The target is a cyclic nucleotide-binding domain-containing protein from a Chloroflexota bacterium: MPDPKVDRLAQVPLFAKCSKRDLEFLASRVDEVSLKPGHTLIREGQPTDSFFILMTGNVQVTRAGKPAARLGPGEFVGEIGMLDRGPATATVIADGPVNAMVLSHTQFSDAIRGNPSLALPVMAAMAERLRANALA

The starting design is a 75-residue helical minibinder: MTEEEILEENKRLLRGLIPLINEGINSFTPEQKEEVVKIIEKVFKELFEEHPERYLPALKEEKEQLDELVKKLKQ

Folding the sequences together gives this model.
């Protein structure tokens, strides 16, 4: 029986290299949320306890009250504070309706342990931010 | 962002790579290991070759830990 959650995960580019078995594992580790326009996903300076993967819709990222980025499907937020258990580095607000997968710290660690291929796009995004900061 | 804020963010980002690599190091395919090494080497170039005076003193410990992980990835 197809699992609708598994089918939606299969459409996300982040999971492009995942087998059906890997997608079934991921579906068991993530929660799915539907967020209304204007909903705050992450608040700068607050503890980061959730990692979000955007499935549909867009979010606006602000830092120190200034626009920093606009992110869409297949992209993610919350990774820095999730990895080091520190404060959120930016505020992330739904820019219209958003569907996302969400993981706690434990769910994130379990997902990476069960499917190490997920670590690569997260590392690549972190490296790109390091590069952008170094060039600044 | 101030220079101090940028440095602190880069420290957090570099530190964050370590647990990600550790979670997968015994499970990565050879191709994935190559991809991880390339990511680390690019970061090292951008930070430590291009701007050693700015980053090397502040991020020495993180660099040493990642150097050790690169050796393991290449085994």
């Amino acid at each position: 029986m197809p699992d609708p959650k598994v089918d939606r995960l299969a459409q996300v580019p982040l999971f492009a290299k995942c087998s059906k078995r890997d997608l079934e594992f991921l579906a068991s580790r993530v929660d799915e949320v539907s967020l209304k326009p204007g909903h705050t996903l992450i608040r700068e300076g607050q503890p980061t306890d959730s990692f979000f993967i955007l499935m549909t819709g867009n979010v606006q990222v602000t830092r120190a009250g200034k626009p920093a980025a606009r992110l869409g499907p297949g992209e993610f937020v919350g990774e820095i504070g999730m990895l080091d258990r520190g404060p959120a580095t930016a505020t992330v607000i739904a820019d219209g309706p958003v569907n996302a997968m969400v993981l706690s710290h434990t769910q994130f660690s379990d997902a990476i342990r069960g499917n190490p291929s997920l670590a690569l796009p997260v590392m690549a995004a972190m490296a790109e931010r390091l590069r952008a900061n170094a060039l600044a | 962002m101030t220079e101090e804020e940028i440095l602190e963010e880069n420290k957090r980002l570099l530190r964050g790579l370590i647990p990600l690599i550790n979670e997968g190091i015994n499970s990565f395919t050879p191709e994935q290991k190559e991809e991880v090494v390339k990511i680390i080497e690019k970061v090292f170039k951008e930070l430590f070759e291009e701007h050693p005076e700015r980053y090397l003193p502040a991020l020495k410990e993180e660099k040493e830990q990642l150097d050790e992980l690169v050796k393991k990835l290449k085994q």

The site is mostly helical. Target residues L120, M123, M126 and L130 form a hydrophobic surface, bordered by charged D84, R113, R129 and R131 and polar N133. The binder lays its first two helices across it. Mutations are always in the binder, and any residue numbered above 75 is the target's.

All structures and effects here come from a structure prediction model, so real binding may differ. Each mutant is built on and compared with the template, the best design so far.

N10F, in helix 1, ranks far worse than the start. Phenylalanine still touches target L130 but cannot replace asparagine's hydrogen bond to N133. Binder E9 loses its bond to N133 too, suggesting that this edge needs polar partners.

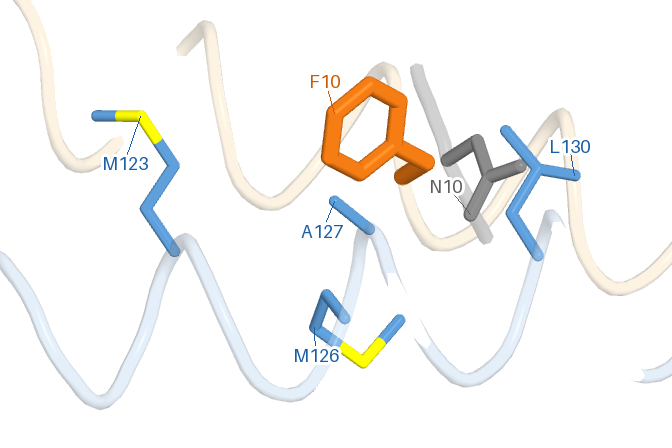
N10F near target M126 and L130, with the old binder overlaid on the new pose (old side chain gray, new orange, target residues blue). Dashes in these pictures mark polar contacts in a single prediction; the text counts only contacts that most of the models share.

With L20Y, E23K and F28N, predicted affinity decreases sharply. The mutant cannot be placed reliably, so only the old contacts offer clues. Binder L20 and F28 cover hydrophobic patches, and E23 pairs with target R113, which a lysine would probably repel.

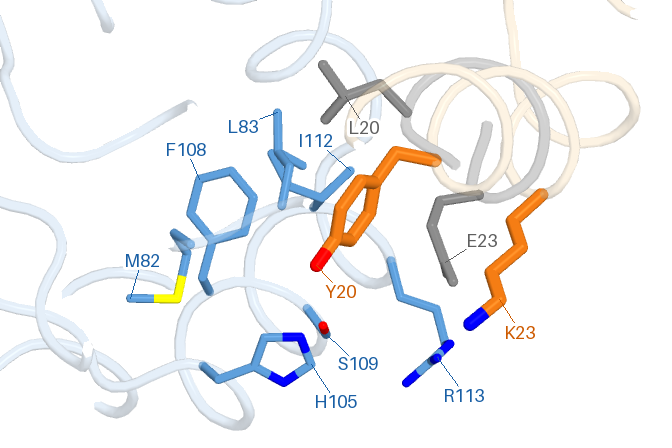
L20Y and E23K, overlaid on the earlier pose, near target L83, F108 and R113.

N10W, R12K and I39L together also rank far worse, and the binding geometry is uncertain. They put at risk the bond to target N133, the salt bridge to D84 and the packing against M123, but the blame cannot be divided.

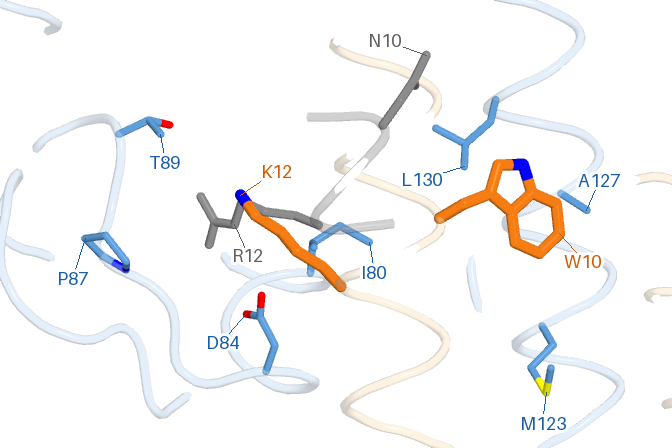
R12K and N10W near target D84, P87 and L130.

Combining E35D, E46I and Y55D makes the modelled interaction much weaker, again without a dependable structure. One plausible cost is that isoleucine cannot form the salt bridge from binder E46, in helix 2, to target R131.

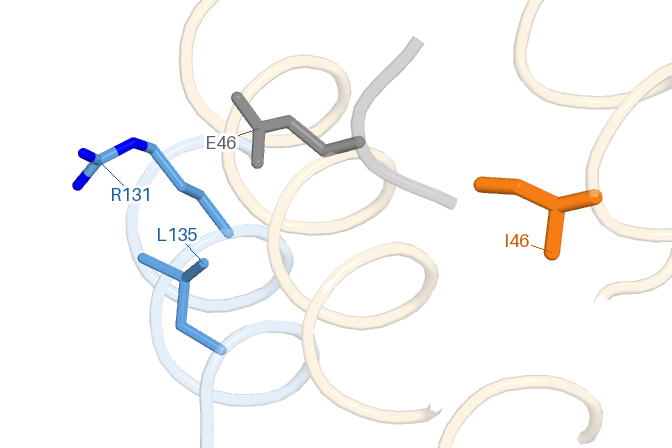
E46I, overlaid on the earlier pose, beside target R131 and L135.

The R12Y and I39F mutant is predicted to bind more weakly. Tyrosine gives up arginine's salt bridge to target D84 and bonds to the G81 backbone, while position 39 keeps its partners. Binder R15 takes over the pairing with D84, apparently without making up the loss.

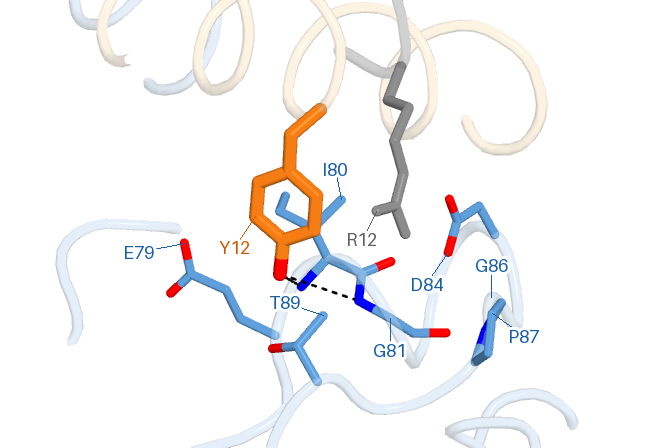
R12Y among target I80, G81, D84 and P87.

R12L with P19V ranks better and becomes the template. Leucine loses the D84 salt bridge and valine only grazes the target, so their contacts do not explain the gain. Proline lacks the backbone hydrogen that a helix uses for bonding, and removing it may steady helix 1.

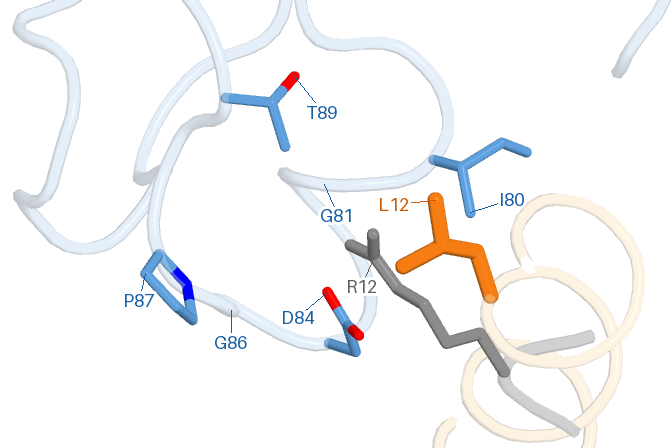
R12L near target I80, D84 and P87.

Predicted affinity increases again with E9D, L12R and E23A, and all three are carried forward. The restored arginine regains target D84, and the shorter D9 still engages R129 and N133. A23 stays against S109 and I112 without the salt bridge to R113, so that pairing seems dispensable.

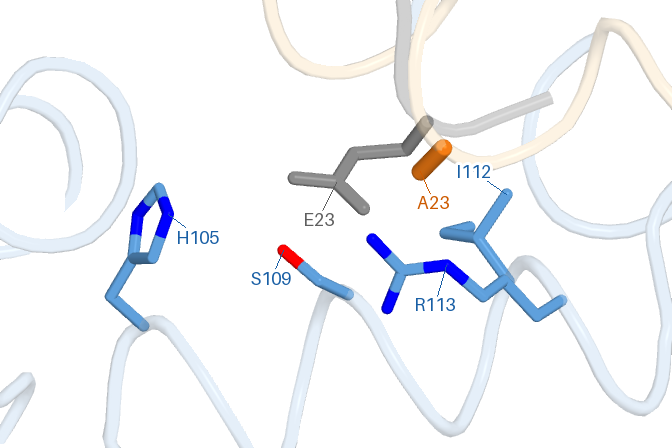
E23A beside target S109, I112 and R113.

L20I is predicted to bind more tightly and joins the template. This helix 1 side chain keeps target F108, V122 and M123, leaves I112, and adds L83, A119 and M126. Isoleucine is the same size as leucine but branches closer to the backbone, so the benefit probably comes from a shape that better fits this hydrophobic pocket.

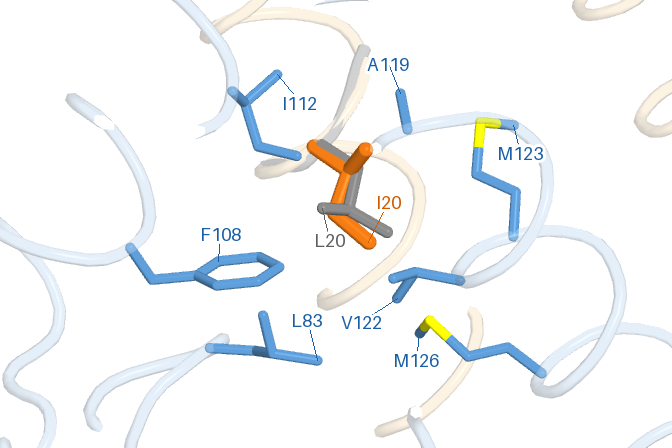
L20I among target L83, F108, A119, V122, M123 and M126.

R12H with L17W ranks about the same, leaving the template in place. Tryptophan reaches further, to target A127 and L130, and bonds to the M123 backbone, while histidine replaces the D84 salt bridge with a hydrogen bond. A gain and a loss may cancel, or both may be small.

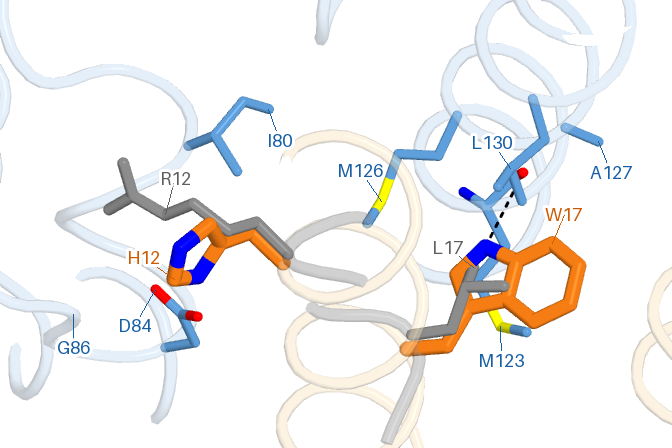
L17W and R12H near target D84, M123, A127 and L130.

L47S, in helix 2, leaves predicted affinity essentially unchanged and is not kept. Leucine only skims target L130 and A134, so a small polar replacement presumably has little to lose.

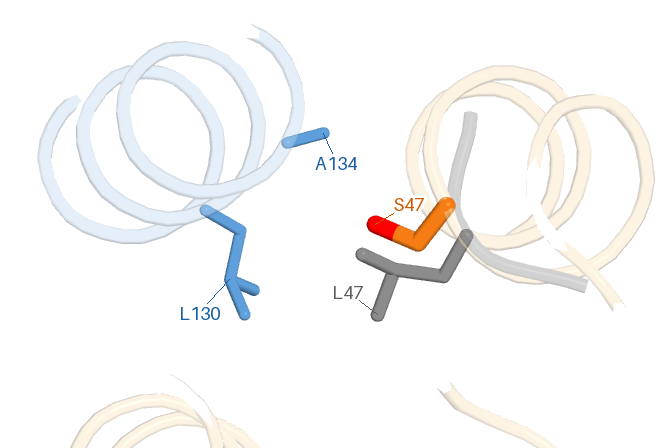
L47S beside target L130 and A134.

The modelled interaction gets weaker with L17V and G24V. V17 retains target M123 and M126, while V24 adds bulk against I112 and R113. Nearby, binder V19 loses H105 and I20 loses V122, suggesting that the new side chain nudges helix 1 out of place.

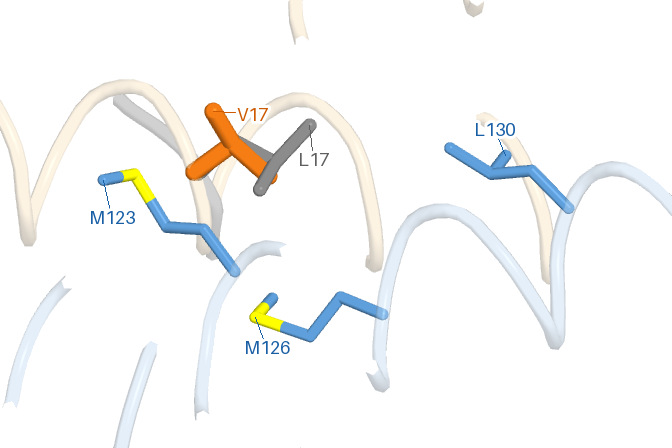
L17V near target M123, M126 and L130.

A23S with Q32R ranks far worse. Serine loses alanine's snug contact with target S109 and I112, arginine settles against L120, and binder I20 parts from F108 and M126. Either mutation could be disturbing the fit in the pocket.

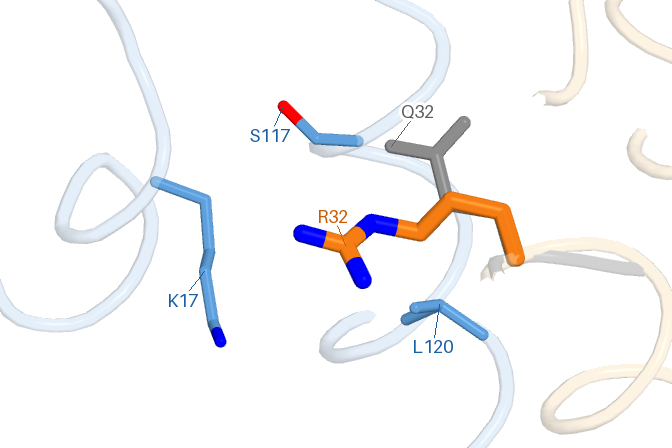
Q32R near target K17, S117 and L120, with the old binder overlaid on the new pose.

With D9W, F28V and E46W, predicted affinity decreases. The tryptophans find new surface but forfeit the salt bridges to target R129 and R131, and the smaller V28, in the loop, loses A119. Extra bulk appears to be a poor substitute for matched charge.

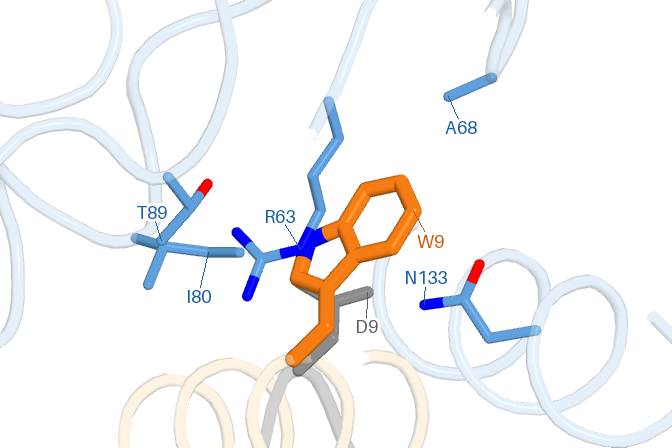
D9W near target R63, A68 and N133, with the old binder overlaid on the new pose.

D9E and N10T make no appreciable difference to the ranking, so the template stands. Both hydrogen bonds to target N133 disappear, while the R129 salt bridge and L130 contact remain. This revises our reading of N10F: the ring's size may matter more than the missing bonds.

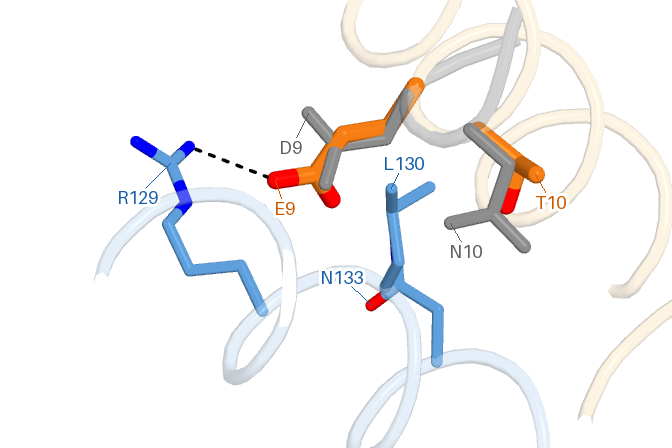
N10T and D9E beside target R129, L130 and N133.

The mutant carrying R12K, L13Y and Q32V is predicted to bind more weakly. Y13 adds target I80 and V32 meets S117 and L120, but lysine fails to pair with D84 despite its positive charge. That loss is a plausible cause, as is placing tyrosine's hydroxyl near a hydrophobic surface.

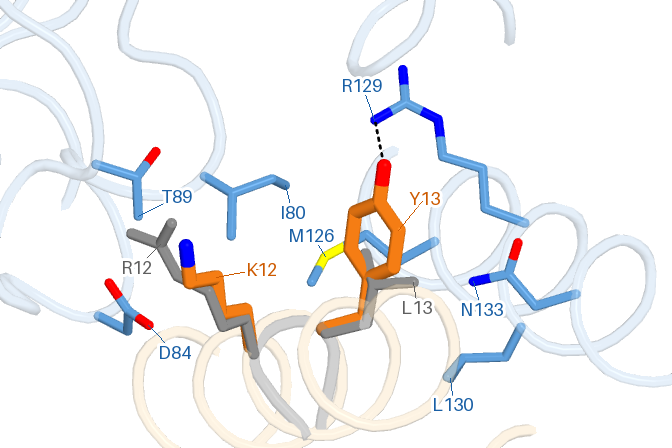
L13Y and R12K near target I80, D84, M126 and L130.

After Q32I and L47R, the modelled interaction is about as strong as before, and neither is retained. Isoleucine lies against target P116, S117 and L120, and arginine bonds to the L130 backbone. Binder D9 loses R129 and N10 loses N133, which may offset those additions.

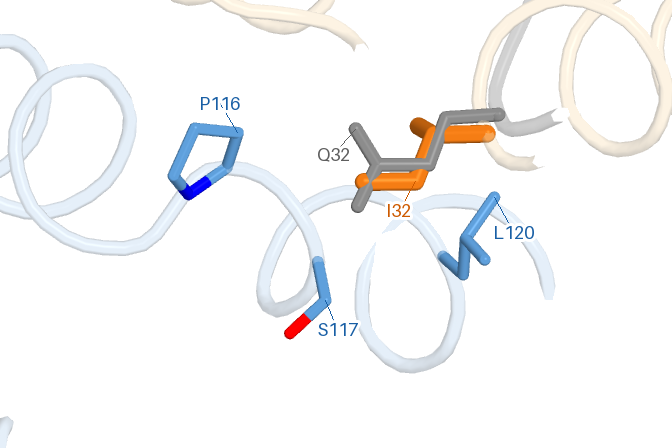
Q32I beside target P116, S117 and L120.

G24L on its own ranks worse. Where glycine hardly meets the target, leucine presses on I112, R113 and P116, and binder I20 loses A119 and V122. As with valine here, the added bulk probably keeps the helix from seating properly.

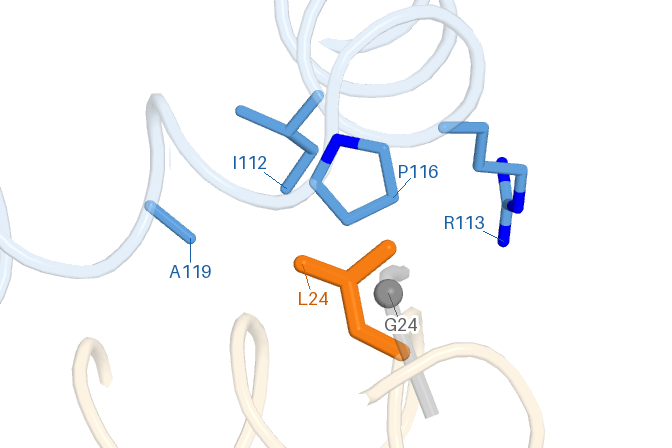
G24L among target I112, R113, P116 and A119.

D9T, L17F and E46D leave predicted affinity roughly level and are not adopted. Phenylalanine extends to target A127 and L130, and D46 preserves the R131 salt bridge, but threonine lets go of R129 and N133. Once more, a ring at position 17 accompanies a polar loss, so its own value is unresolved.

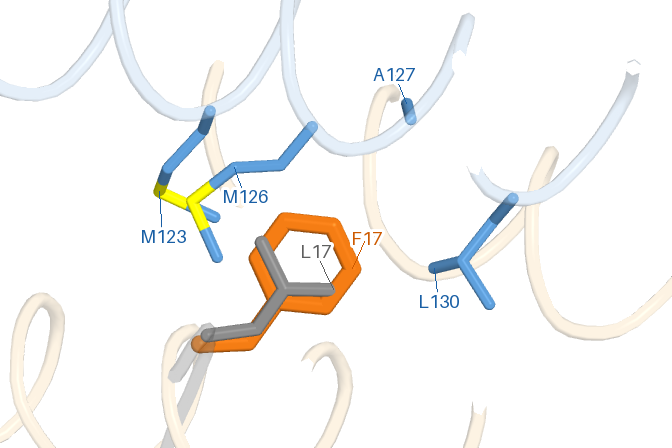
L17F near target M123, M126, A127 and L130.

Pairing N10F with Y55N weakens the modelled interaction. The ring contacts target L130, N133 and A134, while neighbouring binder D9 loses both polar links, again suggesting crowding. Position 55, in helix 3, also gives up a faint contact and may contribute.

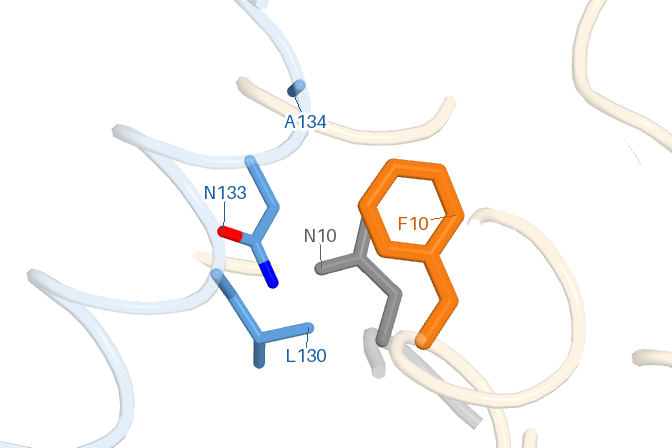
N10F beside target L130, N133 and A134.

The best design overall is the template reached with L20I. It differs from the start by E9D, P19V, L20I and E23A, ranks far better, and has a confidently predicted interface.

Its sequence is: MTEEEILEDNKRLLRGLIVIINAGINSFTPEQKEEVVKIIEKVFKELFEEHPERYLPALKEEKEQLDELVKKLKQ

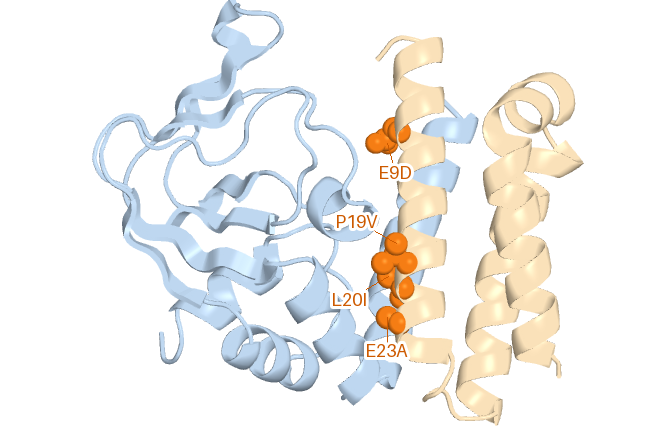
The final complex, with the target pale blue, the binder pale orange and side chains that differ from the start as orange spheres.

Against this target, the predictions favor a hydrophobic helix 1 face, with L13, L17 and I21 covering target M123, M126 and L130, and isoleucine at position 20 filling the pocket by F108. Binder F28, V36, I39 and V43 extend that surface. Alanine at 23 and glycine at 24 appear to let the helix sit close, and valine at 19 probably serves better than proline.

Around the rim, they favor complementary charges: arginine at 12 for target D84, and acidic residues at 9 and 46 for R129 and R131. They disfavor large aromatics at 10 and added bulk at 24, and they give little reason to seek extra contacts that cost a rim interaction or unsettle I20.